The target is a predicted nuclease of the RNase H fold, from the HicB family, of Planctomicrobium piriforme; the sequence may be just one domain. The binding site spans several strands, their loops and an acidic helical surface.

Target: MKIGETCRGGFSNTDSDRQKRYGIMARKKHTFQVLVEQDEEGWYVAECPALKGCYTQGKTYEEVMDNIRDVIELCLEELRASGQSVPTQPEIISVRRVEVVI

Starting antibody Fv: VH: EVKLVESGGGLVKPGGSLKLSCAASGFTIKKNLLSWVRQTADKRLEWVASINNKGKIKYSGSVKGRFTISRDIARNILYLQMSSLRSEDTAMYYCARGRGNGGLFKHWGQGTLVTVSS VL: DVVVTQTPLSLPVSLGDQASISCRSSEVSSGFLGISFLEWYLQKPGQSPKLLIYKVSDREPGVPDRFSGSGSGTDFTLKISRVEAEDLGVYYCFDGFRRSLKFGGGTKLEIK

Predicted complex (target, then binder):
Amino acid sequence: MKIGETCRGGFSNTDSDRQKRYGIMARKKHTFQVLVEQDEEGWYVAECPALKGCYTQGKTYEEVMDNIRDVIELCLEELRASGQSVPTQPEIISVRRVEVVI
Amino acid sequence: EVKLVESGGGLVKPGGSLKLSCAASGFTIKKNLLSWVRQTADKRLEWVASINNKGKIKYSGSVKGRFTISRDIARNILYLQMSSLRSEDTAMYYCARGRGNGGLFKHWGQGTLVTVSS
Amino acid sequence: DVVVTQTPLSLPVSLGDQASISCRSSEVSSGFLGISFLEWYLQKPGQSPKLLIYKVSDREPGVPDRFSGSGSGTDFTLKISRVEAEDLGVYYCFDGFRRSLKFGGGTKLEIK
């Protein structure tokens, strides 16, 4: 996102954010795996691979995590509106570094 | 159905002011990234300003200090207050919605024409 | 300052031809995730712009599969495998990475 702050839809950081979680939506908690990287200029890029089009950027780690939460919520709203179910996610067991010599 | 309808364009003299409105229906503007994008007569597109779900605002360098983006959440309307208008601000002004899952300008209105001329 | 350059400015074609439009952005995307915030828009005559492709190659719902996007780094391409009359108009790329927020100058796809 070229506007590296919170550039996707979602909720403001007011009391309405709390209300959204408890009162507005169906009471089903969904947990998603998110991949986050920091680029060479210190910007963060995040992606939720389970959801199509679910990616964002931010100037700080806190910002990009806030942004990806907003994008996930909008992706789920789109799935519901189109009658699609929430995708099943494989569990990530580990992420490892492997050194090889060539 | 998602709709965006711009209004408030017109002819204005240099140095003047104009306020554009974008009435949104089919979604809640509070939850979305909203933008103004303009198109000049040579068909070039320029991002102008955006406001996100948390009320955080960004402006292009060409309009910063002269334009103010705002919204009326209760009426579901996005605004662009333009001041100190110049001839180079002459353009078709579009309201656009980003949804967070895909492109920044997913839904567009029909545009409203602003002409800045003596 | 980010510069987004489109070529060609005008692309005359016959119906059924393949068309290819280039976009170059001066800002480089370089990450392990390989995500570029590069988008393509079409503006048909008398209409507002319409999103076609986001994330370099992902088609918006309802966009025919004859449209394909590719590229990485600073160089990106939109291809139309078989141009139809409804494809005519002006194509814009848009780079939303970091501080960019820039459209390309546009490419007019028109009949020879």
């Amino acid at each position: 996102m070229k506007i590296g702050e919170t550039c996707r839809g979602g909720f403001s950081n007011t009391d309405s954010d709390r209300q959204k979680r408890y009162g507005i939506m169906a009471r089903k908690k969904h947990t998603f795996q998110v991949l986050v990287e920091q680029d060479e200029e210190g910007w963060y890029v995040a992606e939720c691979p389970a959801l199509k089009g679910c990616y964002t950027q931010g100037k700080t780690y806190e910002e990009v995590m806030d942004n990806i939460r907003d994008v996930i919520e909008l992706c789920l709203e789109e799935l519901r509106a189109s009658g699609q179910s929430v995708p099943t996610q494989p569990e990530i067991i580990s992420v490892r570094r492997v050194e090889v010599v060539i | 159905e998602v709709k965006l309808v711009e209004s408030g364009g017109g002819l204005v003299k240099p140095g003047g002011s104009l306020k554009l409105s974008c009435a949104a229906s089919g979604f809640t503007i509070k939850k979305n990234l909203l933008s103004w994008v303009r198109q000049t007569a040579d068909k070039r597109l320029e991002w102008v300003a955006s406001i996100n779900n948390k009320g955080k605002i960004k402006y292009s360098g060409s309009v910063k200090g002269r334009f103010t983006i705002s919204r009326d959440i209760a009426r579901n309307i996005l605004y662009l207050q333009m001041s100190s208008l110049r001839s180079e601000d002459t353009a078709m002004y579009y309201c656009a919605r980003g949804r967070g899952n895909g492109g920044l300008f997913k839904h567009w209105g029909q545009g409203t024409l602003v002409t800045v001329s003596s | 300052d980010v510069v987004v350059t489109q070529t060609p400015l005008s692309l005359p074609v016959s119906l059924g031809d393949q068309a290819s439009i280039s976009c170059r952005s001066s800002e480089v995307s370089s990450g392990f995730l390989g995500i570029s915030f590069l988008e393509w828009y079409l503006q048909k005559p008398g209409q507002s712009p319409k999103l076609l492709i986001y994330k370099v190659s992902d088609r918006e719902p309802g966009v025919p599969d004859r449209f394909s996007g590719s590229g990485s780094g600073t160089d990106f391409t939109l291809k139309i495998s078989r141009v139809e009359a409804e494809d005519l108009g002006v194509y814009y790329c848009f780079d939303g990475f970091r501080r960019s927020l820039k459209f390309g100058g546009g490419t007019k796809l028109e009949i020879k």

All structures and outcomes here come from computer prediction, and real binding may differ. Numbering runs sequentially along each chain. Binder residues are marked heavy or light, and all others are the target's. Each trial edits the parent, the best design so far.

## Trial 1

Problem: Heavy Arg99 forms a salt bridge with Glu78, and light Ile35 packs against Val45, Glu47 and Tyr55. Does heavy R99V + light I35E favour binding?

Solution: It is predicted to disfavour binding, and the pose changes. Heavy Val99 touches Cys75, while light Glu35 sits near Glu47. The lost salt bridge and the new repulsion could both contribute.

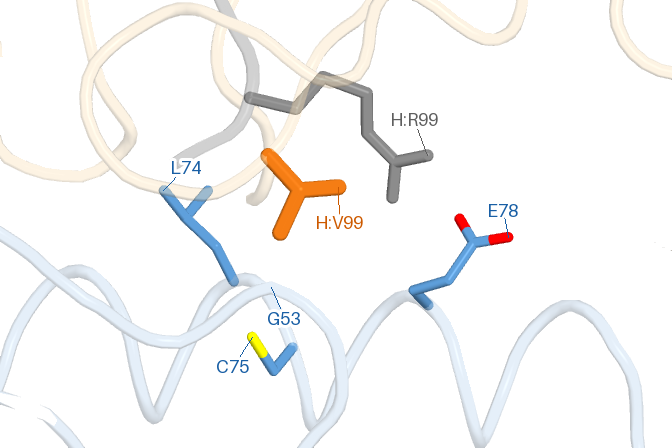
Heavy R99V with target Gly53, Leu74, Cys75 and Glu78; close-ups show the old side chain gray, the new orange and the target blue. Throughout, dashed lines are the polar contacts of just the one model drawn; some don't hold up in repeat predictions, and the text doesn't count them.

## Trial 2

Problem: Heavy Ile57 has no consistent target contact. What would you expect from heavy I57F?

Solution: Probably no change in predicted binding. The pose shifts, but the ring finds no steady partner either, so the parent stays.

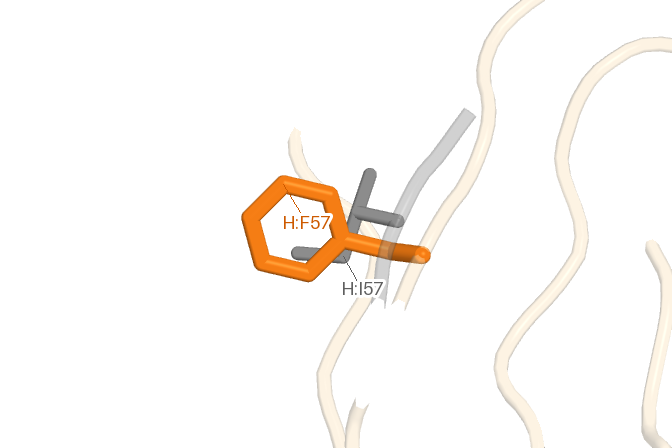
Heavy I57F, with no target residue close enough to draw.

## Trial 3

Problem: Heavy Asn32 makes no steady contact. Light Lys55 pairs with Glu47, and packs and hydrogen-bonds with Tyr55. Does heavy N32D + light K55R bind more tightly or more loosely?

Solution: More loosely, in the prediction. Heavy Asp32 stays unengaged. In a shifted pose, light Arg55 still touches Tyr55 but bonds to the Gly53 backbone. Losing the Glu47 salt bridge may be the cost.

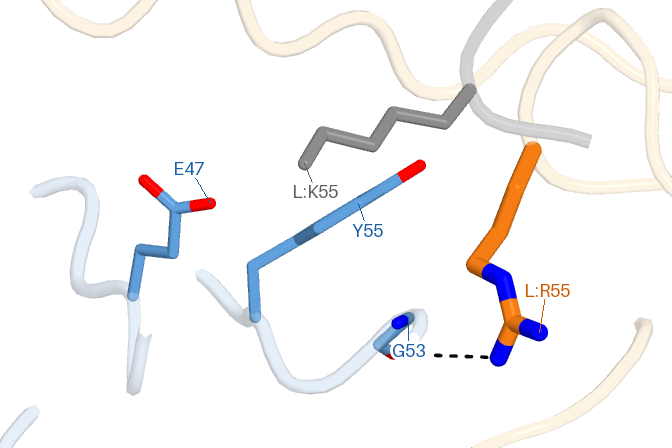
Light K55R with target Glu47, Gly53 and Tyr55.

## Trial 4

Problem: Heavy Ser50 and light Gly34 lack steady contacts, while light Arg98 forms salt bridges with Asp39 and Glu41. Does heavy S50K + light G34Q + light R98Q help or hurt?

Solution: It hurts predicted binding badly, and the pose shifts. Light Gln98 touches Trp43 and Gln57 but loses both salt bridges. That is a plausible cause, though the other edits, still without contacts, could also matter.

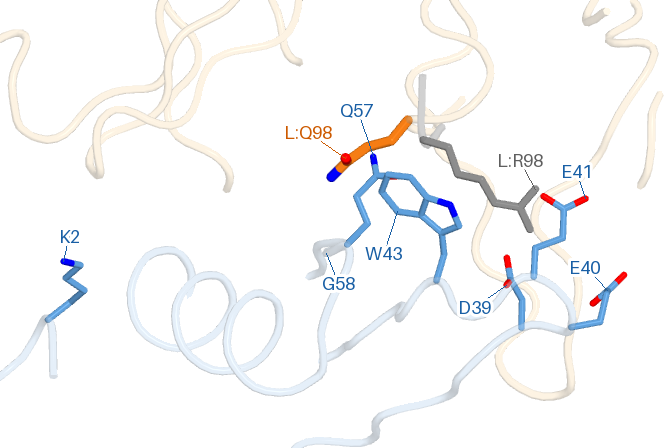
Light R98Q with target residues including Asp39, Glu41, Trp43 and Gln57.

## Trial 5

Problem: Heavy Lys106 forms a salt bridge with Glu78. Does heavy K106R favour or disfavour binding?

Solution: Neither, by prediction, so the parent stays. Arginine keeps the bridge through a shift in pose, suggesting that either positive side chain serves.

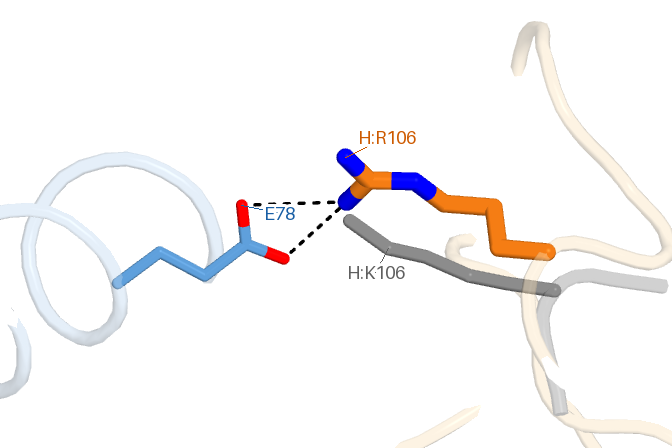
Heavy K106R with target Glu78.

## Trial 6

Problem: Heavy Leu104 rests against Met1. What might heavy L104R do to binding strength?

Solution: It is expected to strengthen it, and this becomes the parent. Heavy Arg104 hydrogen-bonds to the Gly53 backbone, which leucine's side chain cannot do. That bond, or the accompanying shift in pose, apparently outweighs the contacts that heavy Arg99, Asn101 and Lys106 lose with Glu78.

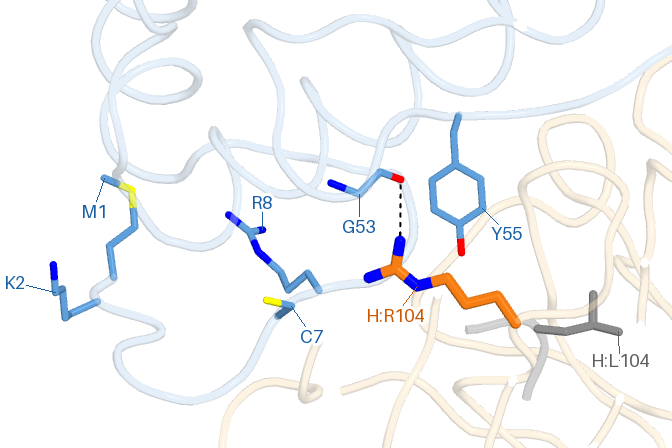
Heavy L104R with target residues including Met1, Gly53 and Tyr55.

## Trial 7

Problem: Heavy Asn32 now grazes Leu74. With heavy N32D alone, is binding tighter or looser?

Solution: The variant is predicted to bind about as well, and is not kept. Aspartate likewise only brushes Leu74. Heavy Lys31 gains a salt bridge with Glu77, without evident benefit.

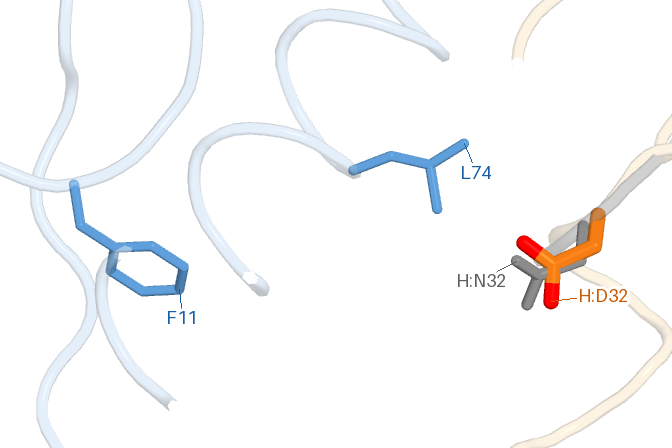
Heavy N32D with target Phe11 and Leu74.

## Trial 8

Problem: Light Leu33 packs against Leu35, Glu37 and Val45, while light Phe97 skims Asp39, Val45 and Gln57. Does light L33V + F97Y help or hurt?

Solution: It hurts in the model. Light Tyr97 bonds to Asp39 and packs on Val45, but light Val33 keeps only its backbone bond to Glu37. Valine is probably too short to cover these strands.

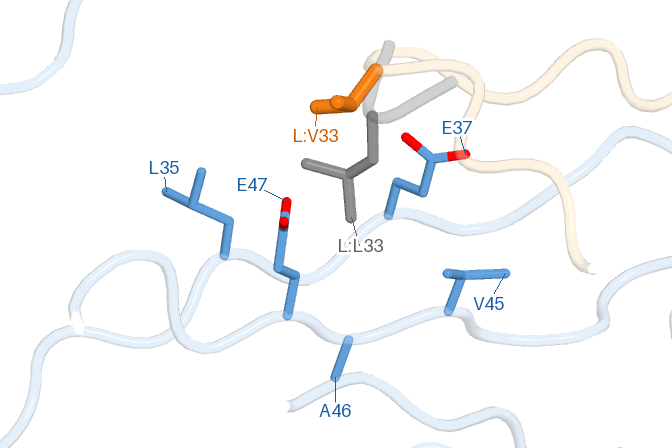
Light L33V with target Leu35, Glu37, Val45, Ala46 and Glu47.

## Trial 9

Problem: Light Ser30 has no steady contact. Light Gly96 and Arg98 make backbone bonds with Gln57, and the arginine also engages Asp39, Glu41 and Trp43. Does light S30D + G96H + R98K favour binding?

Solution: It is predicted to, and all three edits carry forward. Light Lys98 keeps both salt bridges, the Gln57 bonds persist, and light Asp30 stays unengaged. Light Phe97 now packs against Trp43, which may help, although heavy Lys56 nears the like-charged Lys59. No single edit can be credited.

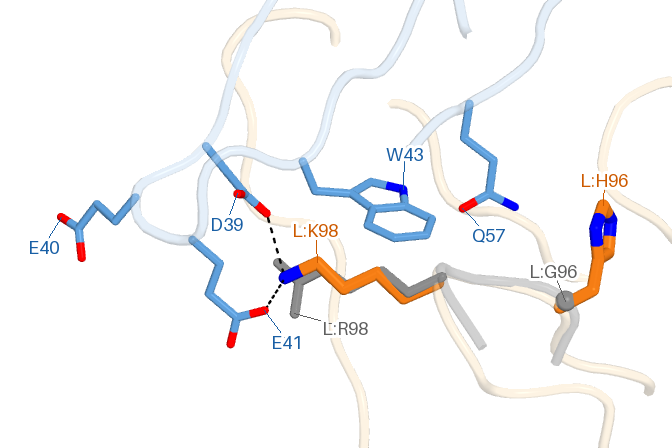
Light R98K and G96H with target Asp39, Glu40, Glu41, Trp43 and Gln57.

## Trial 10

Problem: Heavy Asn32 grazes Leu74, light Arg59 grazes Lys52, and light Leu33 covers Leu35, Glu37 and Val45. What would heavy N32R + light L33F + light R59L do?

Solution: Probably little to predicted binding, so the parent stays. Heavy Arg32 pairs with Asp70 and Glu77, light Phe33 covers more strand surface, and light Leu59 has no steady partner. Heavy Asn53 and Lys54 lose their bonds to Asp70, perhaps cancelling the gains.

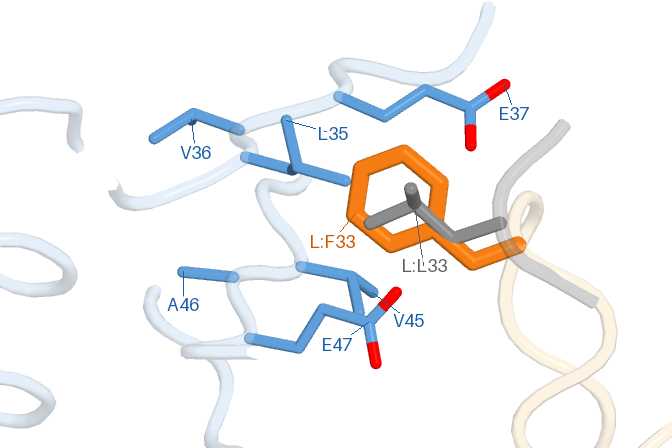
Light L33F with target Leu35, Val36, Glu37, Val45, Ala46 and Glu47.

## Trial 11

Problem: Light Phe37 packs against Val45, Tyr55, Thr56 and Gln57. Is the light F37Y variant a tighter or looser binder?

Solution: Far looser, by prediction, and it cannot be placed on the target with confidence. The added hydroxyl may not fit this snug spot, but there are no reliable contacts to confirm that.

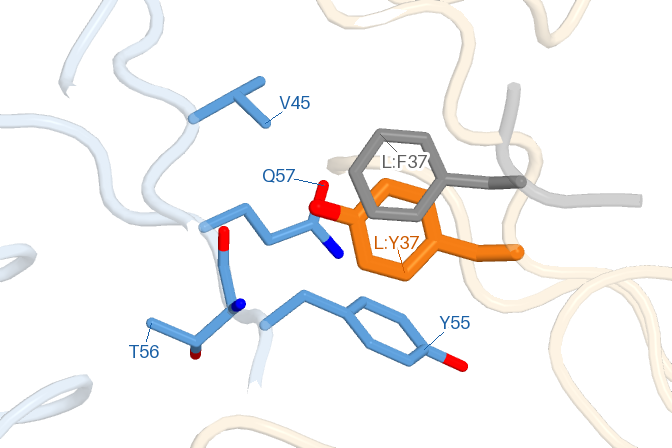
Light F37Y with target Val45, Tyr55, Thr56 and Gln57.

## Trial 12

Problem: In this parent, light Lys55 simply packs against Tyr55. Does light K55D help or hurt?

Solution: It greatly hurts predicted binding. Aspartate still touches Tyr55, while light Phe97 loses Trp43. The contacts explain little, though a negative charge near Glu47 is plausibly unwelcome.

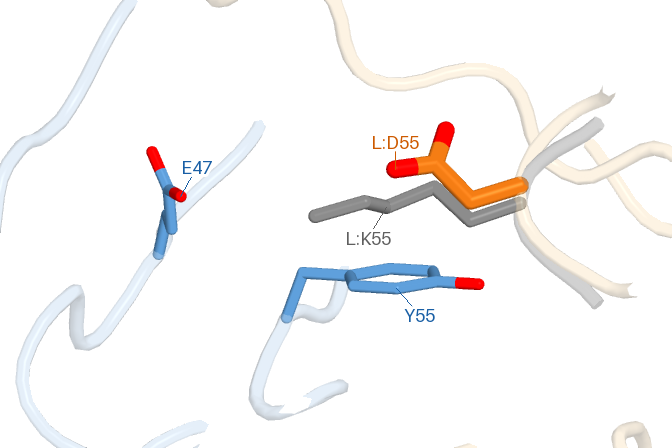
Light K55D with target Glu47 and Tyr55.

## Trial 13

Problem: Heavy Arg104 bonds to Gly53, light Phe37 covers Val45 and Tyr55 through Gln57, and light Tyr54 touches Gly53 and Tyr55. Does heavy R104M + light F37M + light Y54H favour binding?

Solution: It strongly disfavours binding in the model. Heavy Met104 disengages, light Met37 loses Val45, and light His54 bonds to Tyr55 but leaves Gly53. Heavy Arg99 also loses a bond to Gly53. Any of these losses may contribute.

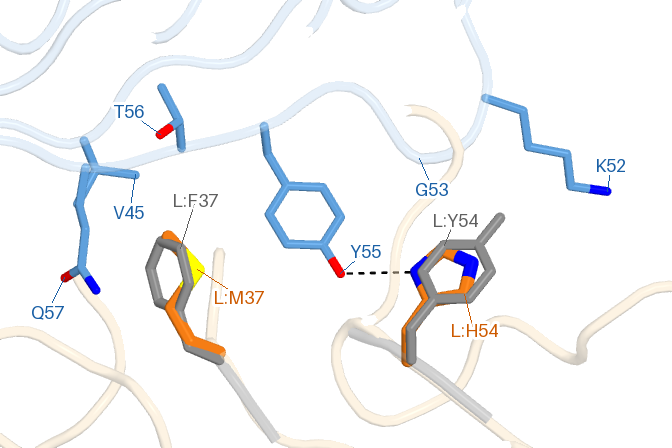
Light F37M and Y54H with target Val45, Lys52, Gly53, Tyr55, Thr56 and Gln57.

## Trial 14

Problem: Light Phe37 lies against Val45, Tyr55, Thr56 and Gln57. What would you expect from light F37I?

Solution: Much weaker predicted binding, with no trustworthy pose. Alongside the tyrosine and methionine variants, this suggests that the spot needs phenylalanine's flat, nonpolar ring, and that hydrophobicity alone is not enough.

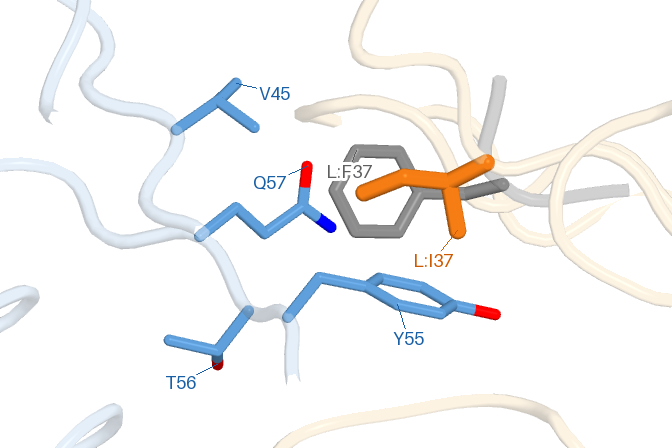
Light F37I with target Val45, Tyr55, Thr56 and Gln57.

## Trial 15

Problem: Heavy Asn32 brushes Leu74, heavy Arg97 has no steady contact, and light Gly31 brushes Glu37. Does heavy N32D + heavy R97L + light G31I tighten or loosen binding?

Solution: It is computed to loosen it. The edited heavy positions gain no contacts, light Ile31 presses against Glu37 and Asp39, and heavy Arg99 loses its Gly53 bond. Heavy N32D was neutral alone in an earlier parent, so suspicion falls on the other two.

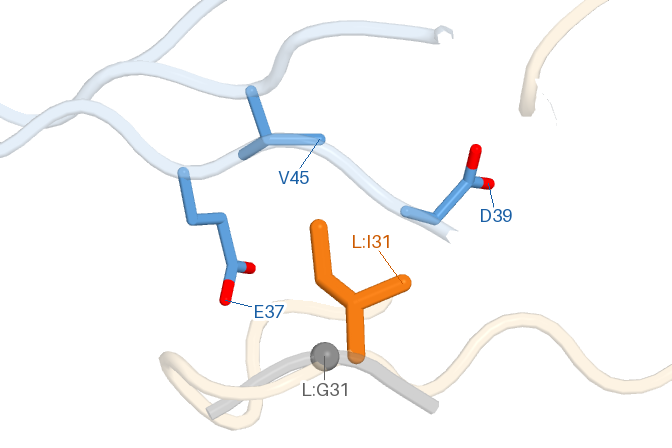
Light G31I with target Glu37, Asp39 and Val45.

## Trial 16

Problem: Heavy Gly100 grazes Thr56 and Val71, and light Phe32 makes a backbone bond with Glu37. Does heavy G100A + light F32A help or hurt?

Solution: It helps predicted binding, and both edits are kept. Heavy Ala100 packs against Asn67, light Ala32 meets Glu37 and Val45, and heavy Asn101 gains contacts with Thr56 and Gln57. The small methyl groups may let both loops settle closer, though neither edit is tested alone.

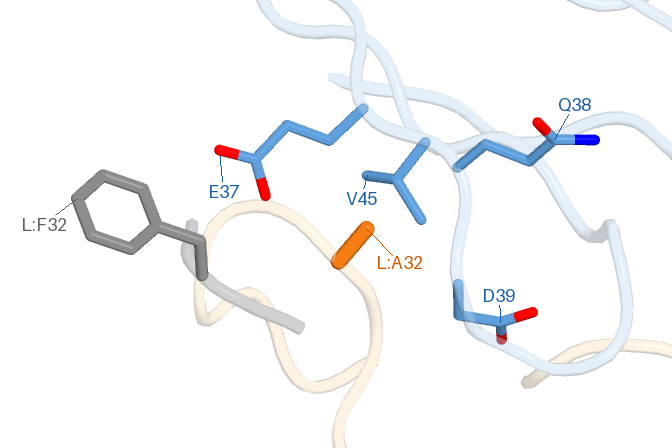
Light F32A, with the old binder laid onto the new pose, beside target Glu37, Gln38, Asp39 and Val45.

## The resulting design

The best design carries heavy G100A + L104R and light S30D + F32A + G96H + R98K. It is predicted to bind far better than the start, with a confidently modelled interface.

Final sequence: VH: EVKLVESGGGLVKPGGSLKLSCAASGFTIKKNLLSWVRQTADKRLEWVASINNKGKIKYSGSVKGRFTISRDIARNILYLQMSSLRSEDTAMYYCARGRANGGRFKHWGQGTLVTVSS VL: DVVVTQTPLSLPVSLGDQASISCRSSEVSDGALGISFLEWYLQKPGQSPKLLIYKVSDREPGVPDRFSGSGSGTDFTLKISRVEAEDLGVYYCFDHFKRSLKFGGGTKLEIK

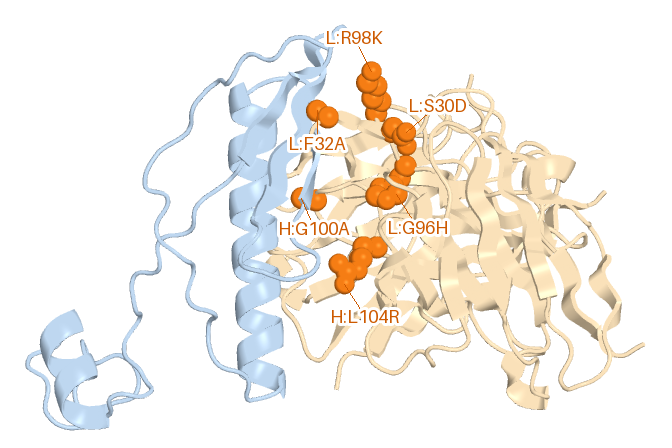
The final complex, with the target pale blue, the binder pale orange and side chains that differ from the start as orange spheres.

## What this target wants

The predictions favour hydrophobic cover over the strands around Val45 and Tyr55: phenylalanine at light 37, leucine or perhaps phenylalanine at light 33, and isoleucine at light 35, with light Tyr54 and Lys55 alongside.

Around that core, they favour positive side chains. Lysine or arginine at light 98 pairs with Asp39 and Glu41, while heavy Lys54, Lys56 and Arg99 meet Asp70, Glu63 and Glu78. Arginine at heavy 104 bonds to the Gly53 backbone. Alanines at heavy 100 and light 32 do well together, and backbone bonds to Glu37 and Gln57 appear to anchor the loops.

The predictions argue against replacing light Phe37, shortening light Leu33, placing acids near Glu47 or removing the charge at light 98, though several of these lessons rest on combined edits.